The target was a SixA phosphatase family protein from Thermoproteaceae.

Target sequence: MAEVLHSGKARARQTAEIFSRRLGAPVRKVDGLAPNDDPRIWASRAEALAADVMLVGHLPHLSRLASLLLVGDPQREVVKFRYSGVARLERGEAGWRLAWYVTPDIAP

Starting nanobody, numbered sequentially along the chain: QVQLQESGGGLVQAGGSLRLSCTYSGQSFSNYYMGWFRQAPGKERETVATIASYDGYAQYADAVKGRFTISRDNAKDTVYLEMNSLKPEDTAVYYCASRSATRLGGYYDNWGQGTQVTVSS

Structure prediction before any mutation:
């Protein structure tokens, strides 16, 4: 894990700092993770990733982003995020897939 | 048919700078993710920097953060790599590559022929 990126809002920053310590990865504020930001911003950035990152953000944005990557439609919910859930998405030859989804109380 | 041509490589002393260019020939340059990659003799090719198609967000390998800058000019169908504070370990053939942004996922599948960068002590 190269970085933990967050929206800058207090809850997201605090969560990102907890994961940074557990994963041994630096934390950084980025634009584009606010609750109502355009999901195409981070969809395009994710498609261009040079390394693995964790994005710490908010609903509905995270749900729309996951839907856009997984099925190409930000309005078609395919991951139902619950409080503090973590989803791993992987980019492959044929598209993106959901590798796993966990809550923080069972996350590694 | 997409073609990529790198230029701007050469010999430079450690601490020096170079600017690489990659010209894209084809349709719809703005619909492509672009990246710079490098391969040193006897090593596997590695990612140097990538740039998103939607907003030009740049991402870098750890080894080059703070020293290299990727940018793109959609009006000239060109992507650049500004390389500053060069080190001998940056010596490699540098490749430009593209990947379509109109589909989800996939690999970089269009590659240039490469340009040599040599950094002497």
């Amino acid at each position: 894990m190269a970085e933990v990126l967050h929206s800058g809002k207090a809850r997201a920053r605090q969560t990102a700092e907890i994961f940074s310590r557990r994963l041994g990865a630096p934390v950084r504020k980025v634009d584009g993770l606010a609750p109502n930001d355009d999901p195409r911003i981070w969809a395009s950035r994710a498609e261009a990733l040079a390394a693995d990152v964790m994005l710490v953000g908010h609903l509905p944005h995270l749900s729309r982003l996951a839907s856009l990557l997984l099925v190409g439609d930000p309005q078609r919910e395919v991951v139902k995020f619950r409080y503090s859930g973590v989803a791993r998405l992987e980019r492959g030859e044929a598209g993106w897939r959901l590798a796993w989804y966990v809550t923080p109380d069972i996350a590694p | 048919q997409v073609q990529l041509q790198e230029s701007g490589g050469g010999l430079v002393q450690a601490g020096g700078s170079l600017r690489l260019s990659c010209t894209y020939s084809g349709q719809s340059f703005s619909n492509y993710y672009m990246g710079w990659f490098r391969q040193a003799p006897g090593k596997e090719r590695e990612t140097v920097a990538t740039i998103a198609s939607y907003d030009g967000y740049a991402q870098y390998a750890d080894a080059v953060k703070g020293r290299f800058t990727i940018s793109r000019d959609n009006a000239k169908d060109t992507v650049y790599l500004e390389m500053n504070s060069l080190k001998p370990e940056d010596t490699a053939v540098y490749y430009c590559a593209s990947r379509s942004a109109t589909r989800l996922g996939g690999y970089y599948d269009n590659w240039g022929q490469g340009t040599q960068v040599t950094v002497s002590s």

All structures and outcomes below were computed, and none was measured in an experiment.

## Candidate 1: G106H+Y107K

In the binder's CDR3, G106 formed a backbone hydrogen bond with target G92, and Y107 rested against target E93. With G106H+Y107K in place, the binder was predicted to fall far short of the starting design. No reliable complex emerged, suggesting a disrupted fit to this target loop, though either edit could have been responsible.

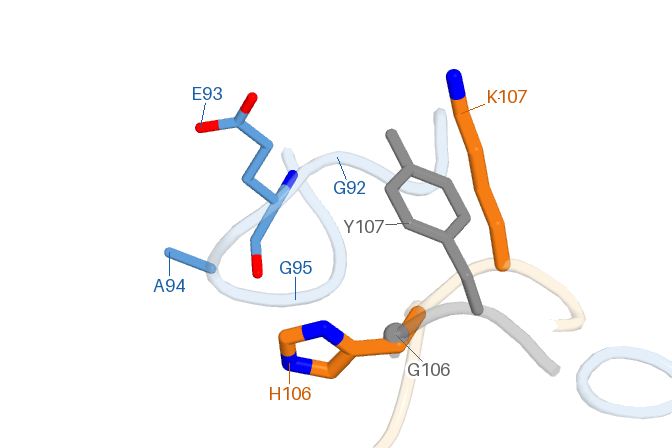
G106H+Y107K near target G92 and E93, with old side chains gray, new ones orange and target residues blue. Throughout, dashed lines are the polar contacts of just the one model drawn; a bond that most other predictions lack is treated as absent in the text.

## Candidate 2: Y54R+Y57R

In CDR2, Y54 contacted target D38, R40, I41 and S44, while Y57 hydrogen-bonded to target R28 and lay against W42 and R45. Following Y54R+Y57R, predicted binding was far worse. The binder could not be placed confidently, perhaps because positive charges had replaced aromatic rings beside target arginines.

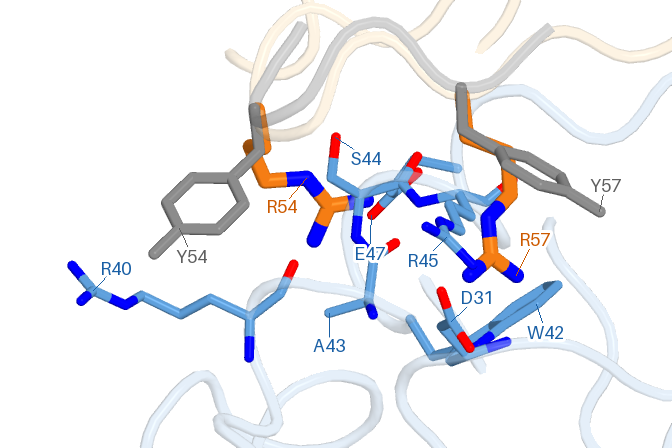
Y54R+Y57R overlaid on the earlier pose, near target R40, W42 and R45.

## Candidate 3: D55A+Y107S

Binder D55 formed a salt bridge with target R45, and binder Y107 touched target E93. Edited by D55A+Y107S, the binder was expected to bind far less strongly. Its position was uncertain, plausibly because a charge pair and an aromatic surface were removed together.

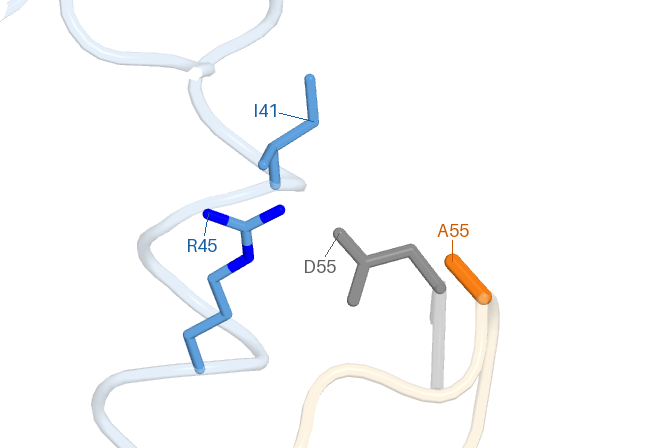
D55A overlaid on the earlier pose, near target I41 and R45.

## Candidate 4: R99K

R99 in CDR3 formed a salt bridge with target E47 and hydrogen-bonded to its backbone, close to the like charge of target R91. The R99K variant was expected to bind more tightly and became the best design so far. Lysine kept those bonds and packed against R91, while binder G106 and Y108 gained hydrogen bonds to target R91 and A48, respectively. The smaller charged group may have let CDR3 settle more closely, although the like charges remained neighbors.

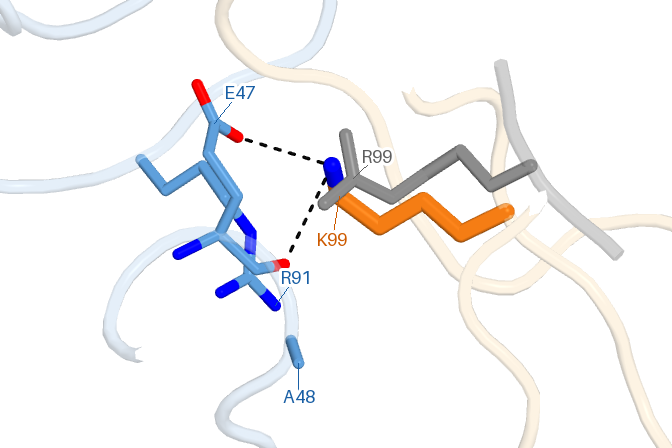
R99K beside target E47, A48 and R91.

## Candidate 5: G106W+Y107W

The backbone of binder G106 now bonded to target R91 and G92, while binder Y107 covered target G92 and E93 and bonded to the E93 backbone. With G106W+Y107W, modelled binding was far poorer than for the best design so far. No dependable arrangement was found, and the bulky rings may have crowded the target loop.

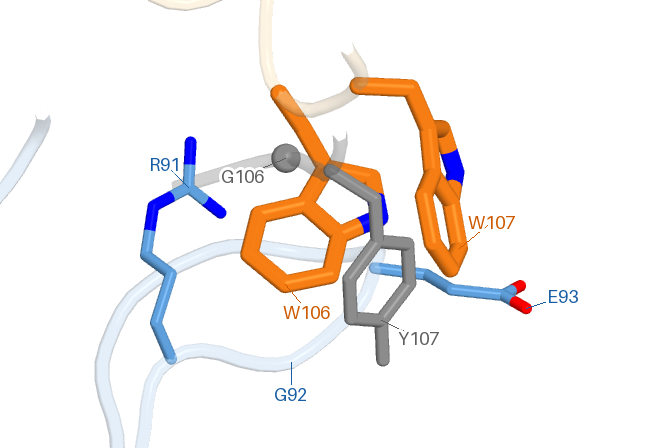
G106W+Y107W beside target R91, G92 and E93.

## Candidate 6: A52D+D55E

In CDR2, A52 touched target R45, and D55 paired with its charge. A52D+D55E was predicted to be detrimental to binding. Binder D52 gained a hydrogen bond to target S44, but E55 only grazed target I41 and R45. Loss of the salt bridge may have outweighed the gain, suggesting that side-chain length mattered alongside charge.

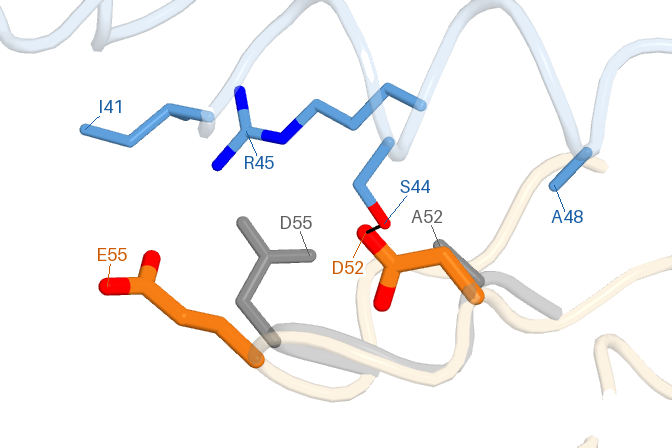
A52D+D55E beside target I41, S44 and R45.

## Candidate 7: G105R+Y107L

The backbone of binder G105 hydrogen-bonded to target E47, and binder Y107 lay over target G92 and E93. With G105R+Y107L in place, the modelled binder greatly underperformed the best design so far. Its placement was unresolved. Arginine may not have fitted the glycine's space, and leucine lacked tyrosine's hydrogen-bonding hydroxyl.

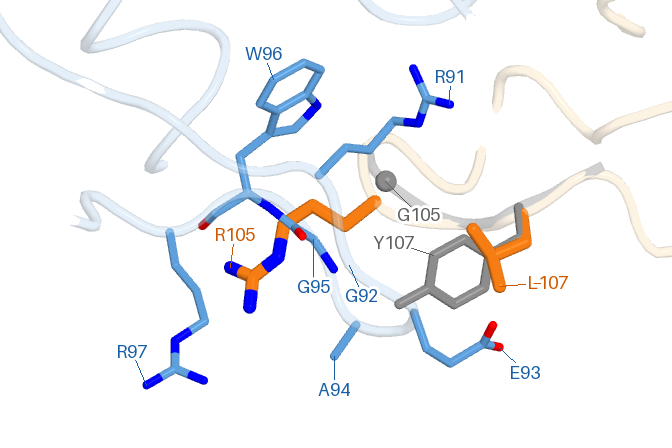
G105R+Y107L overlaid on the earlier pose, along target R91 to R97.

## Candidate 8: L104Q+Y107T

In CDR3, L104 leaned on target L69, and Y107 on target G92 and E93. Following L104Q+Y107T, computed binding was worse. Both new side chains only brushed the target, and binder G106 and Y108 lost their bonds to target R91 and A48, consistent with a loosened CDR3.

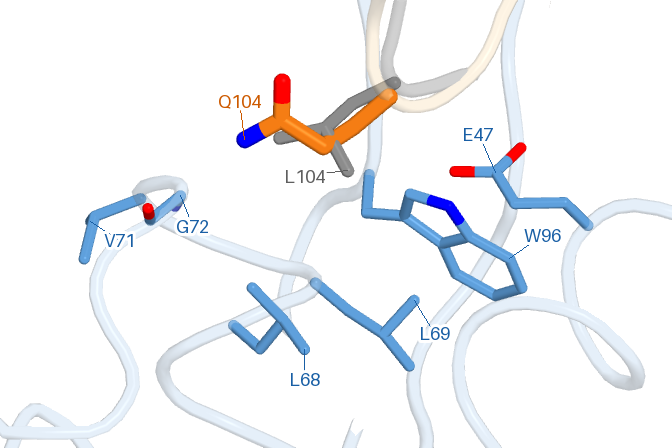
L104Q near target L68, L69 and V71.

## Candidate 9: Y54S+K99R

Binder Y54 sat against target I41 and S44, and binder K99 paired with target E47. Edited by Y54S+K99R, the binder was predicted to bind less strongly. Serine exchanged the ring's packing for a hydrogen bond to S44, arginine kept lysine's contacts, and binder Y108 lost its packing against target A48. Because K99R reversed an earlier gain, the serine's own effect was unclear.

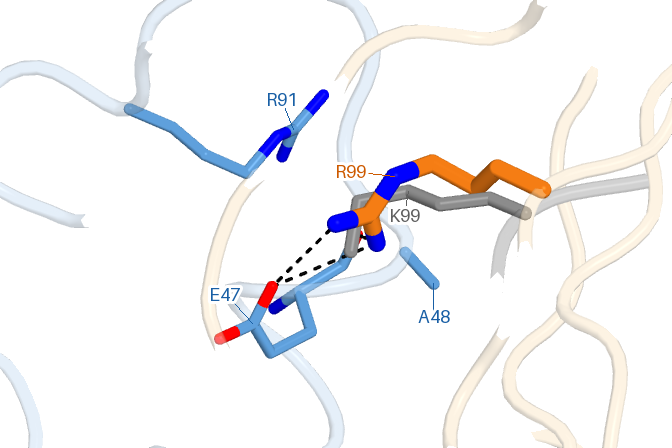
K99R beside target E47, A48 and R91.

## Candidate 10: Y57R+Y107K

Binder Y57 engaged target R28, W42 and R45, while binder Y107 engaged target G92 and E93. The Y57R+Y107K variant was expected to bind far more weakly. It gave no trustworthy complex, possibly reflecting lost aromatic packing in both loops and repulsion from the target arginines.

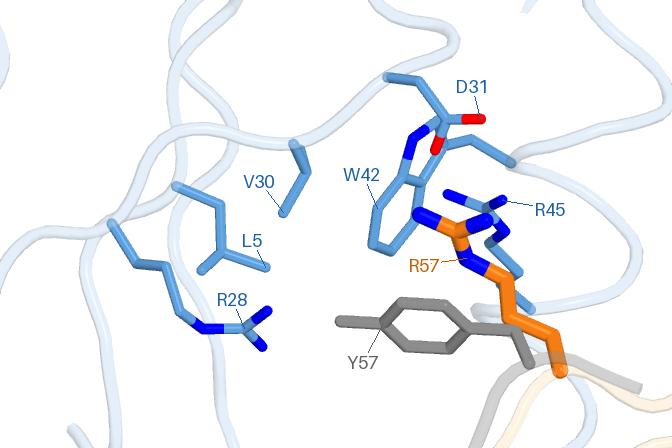
Y57R overlaid on the earlier pose, near target R28, W42 and R45.

## Candidate 11: G106T

Binder G106 held target R91 and G92 through its backbone. With G106T alone, predicted binding was far poorer. Threonine lost those hydrogen bonds and only skimmed the loop, and the salt bridge from binder K65 to target E3 also disappeared. A branched side chain probably prevented the close approach that glycine allowed.

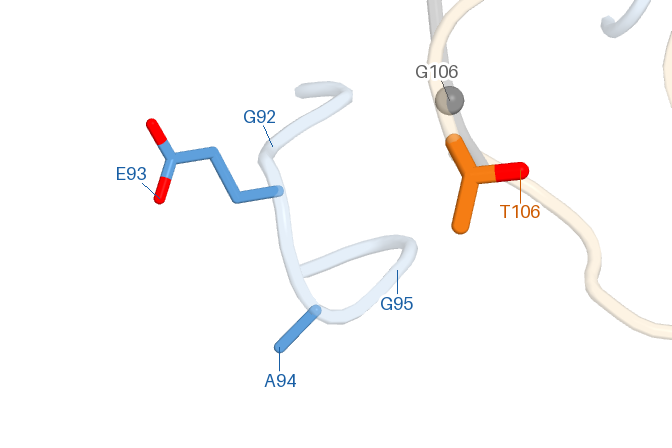
G106T beside target G92 to G95.

## Candidate 12: G106N

G106N replaced the same binder glycine, bonded to target R91 and G92, with a polar amide. The edit was predicted to be highly detrimental to binding. No pose could be assigned with confidence, suggesting that side-chain hydrogen bonding could not substitute for glycine's compactness or backbone flexibility.

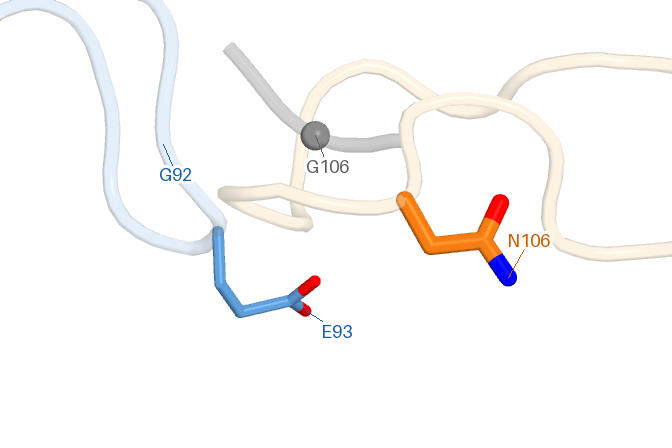
G106N overlaid on the earlier pose, near target G92 and E93.

## Candidate 13: K99R+Y107L

Binder K99 contacted target E47 and R91, and binder Y107 bonded to the backbone of target E93. With K99R+Y107L in place, the binder was computed to fall far behind the best design so far. Arginine retained the E47 bonds, but leucine scarcely reached E93, and binder L104 lost its packing against target L69. Losing the tyrosine probably added to the cost of restoring arginine.

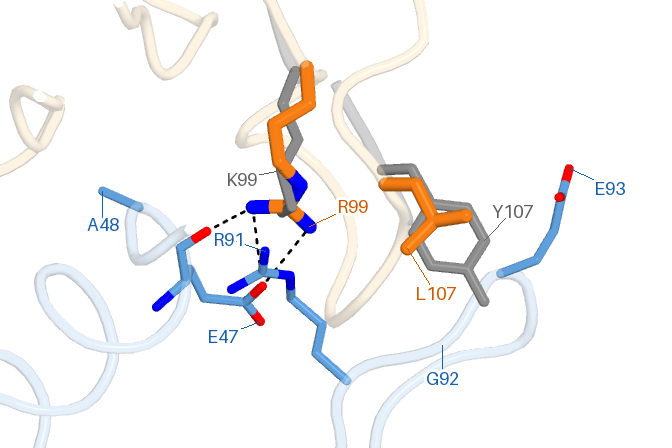
K99R+Y107L beside target E47, R91 and E93.

## Candidate 14: L104R

Binder L104 rested on target L69, near the end of a helix. Following L104R, the target was predicted to be bound better, and the edit joined R99K in the best design so far. Arginine hydrogen-bonded to the backbone of target L69 and L70 and lay along L69, V71 and G72. Its long, positive side chain likely suited the carbonyls exposed at the helix's C-terminal end.

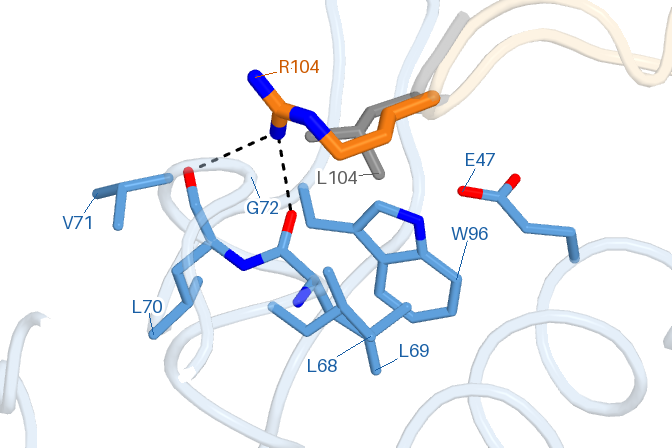
L104R beside target L69, L70, V71 and G72.

## Candidate 15: D55K

Binder D55 still formed its salt bridge with target R45. Edited by D55K, the binder was expected to bind far less strongly. The complex was poorly defined, most likely because charge reversal turned attraction into repulsion.

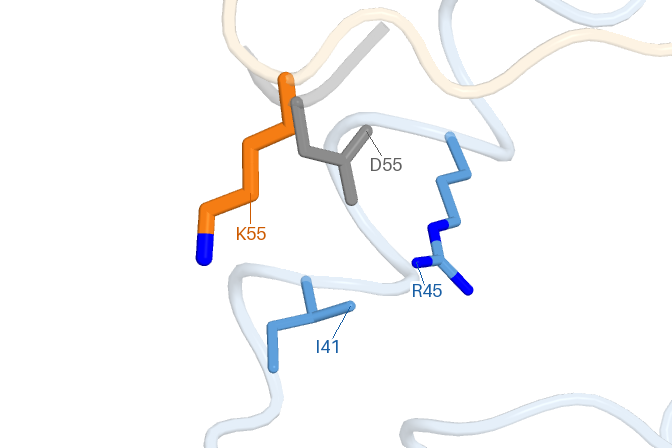
D55K overlaid on the earlier pose, near target I41 and R45.

## Candidate 16: G106D

Binder G106 remained bonded to target R91 and G92. The G106D variant was expected to bind far more weakly. Its contacts could not be established, but, as with threonine and asparagine, the site seemed intolerant of an added side chain.

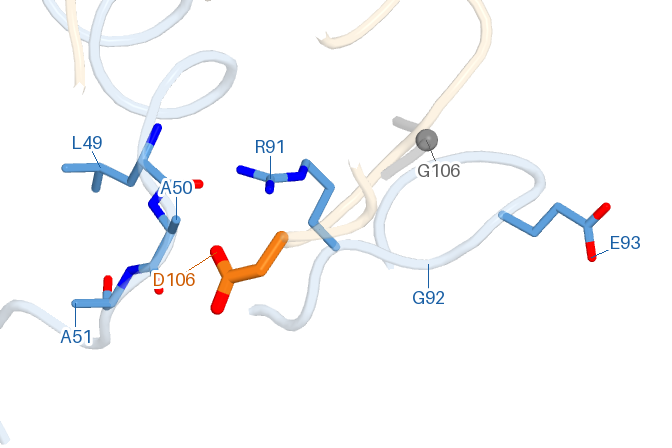
G106D overlaid on the earlier pose, near target R91, G92 and E93.

## Candidate 17: Y108E

Y108 in CDR3 packed against target A48 and hydrogen-bonded to its backbone. With Y108E, modelled binding was far poorer. No reliable placement resulted. Glutamate probably lacked the ring's reach and surface, and could not donate a hydrogen bond as tyrosine could.

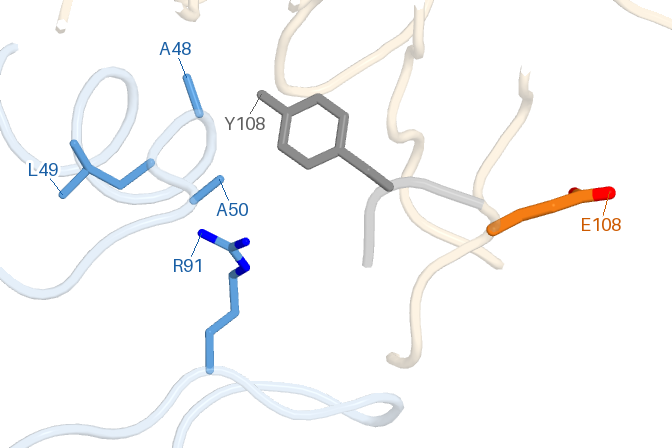
Y108E overlaid on the earlier pose, near target A48 and R91.

## Candidate 18: Y33D+R103K

Y33 in CDR1 touched target E47 and A48, while R103 in CDR3 bonded to the backbone of target E93. Y33D+R103K was predicted to benefit binding, and both edits entered the best design so far. Aspartate kept the A48 contact, the new lysine hardly met E47, and binder K99 gained packing against E47. These contacts did not readily explain the improvement, and neither edit was tested alone.

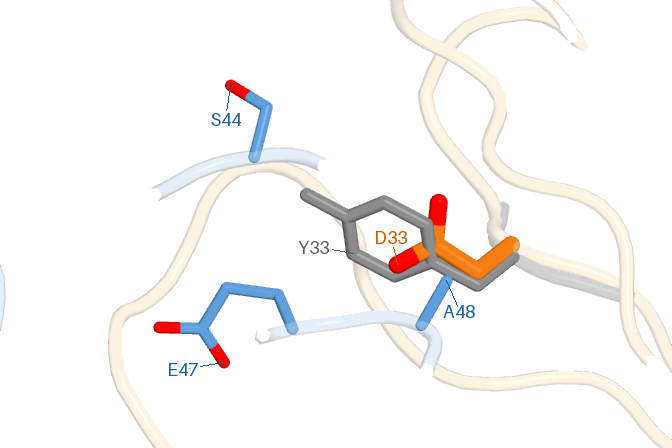
Y33D near target S44, E47 and A48.

## Candidate 19: K99R+R104E

Binder K99 paired with target E47, and binder R104 bonded to the backbone of target L69 and L70. With K99R+R104E in place, the binder was predicted to greatly underperform the best design so far. Its pose was indeterminate. Glutamate was presumably a poor partner for the helix carbonyls, although restoring arginine at binder position 99 may also have contributed.

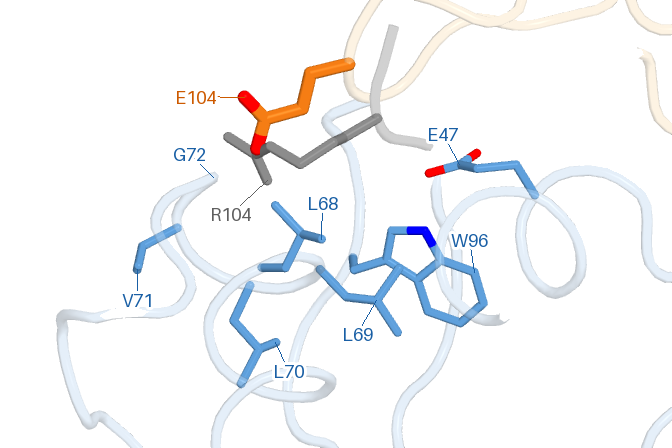
R104E near target L69, L70 and V71.

## Overall design

Candidate 18, carrying Y33D+R99K+R103K+L104R, was the best overall. It had a confidently modelled interface and was predicted to bind far better than the starting nanobody.

Final sequence: QVQLQESGGGLVQAGGSLRLSCTYSGQSFSNYDMGWFRQAPGKERETVATIASYDGYAQYADAVKGRFTISRDNAKDTVYLEMNSLKPEDTAVYYCASKSATKRGGYYDNWGQGTQVTVSS

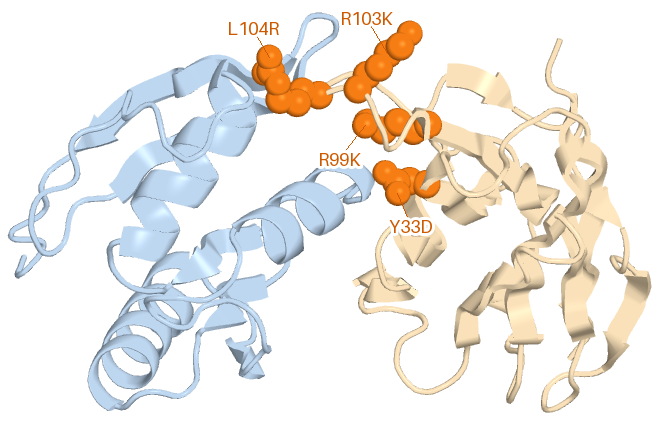
The final complex, with the target pale blue, the binder pale orange and side chains that differ from the start as orange spheres.

In the binder's CDR3, the predictions favored lysine over arginine at 99, facing target E47 and R91, and arginine at 104, reaching the helix backbone at target L69 and L70. They also favored glycine at binder position 106 against target R91 and G92, and tyrosine at 108 against target A48. In CDR2, they favored aspartate at 55 opposite target R45.

Combined edits gave less direct support for keeping binder Y54 and Y57 along the target helix spanning R40 to R45, G105 beside target E47, and Y107 over target G92 and E93. Binder D33 and K103 were supported only as a pair. The predictions argued against adding positive charge to CDR2 near the target's arginines, placing a side chain at binder position 106, and introducing glutamate at 108 or, less certainly, at 104, where the target backbone appeared to need hydrogen-bond donors.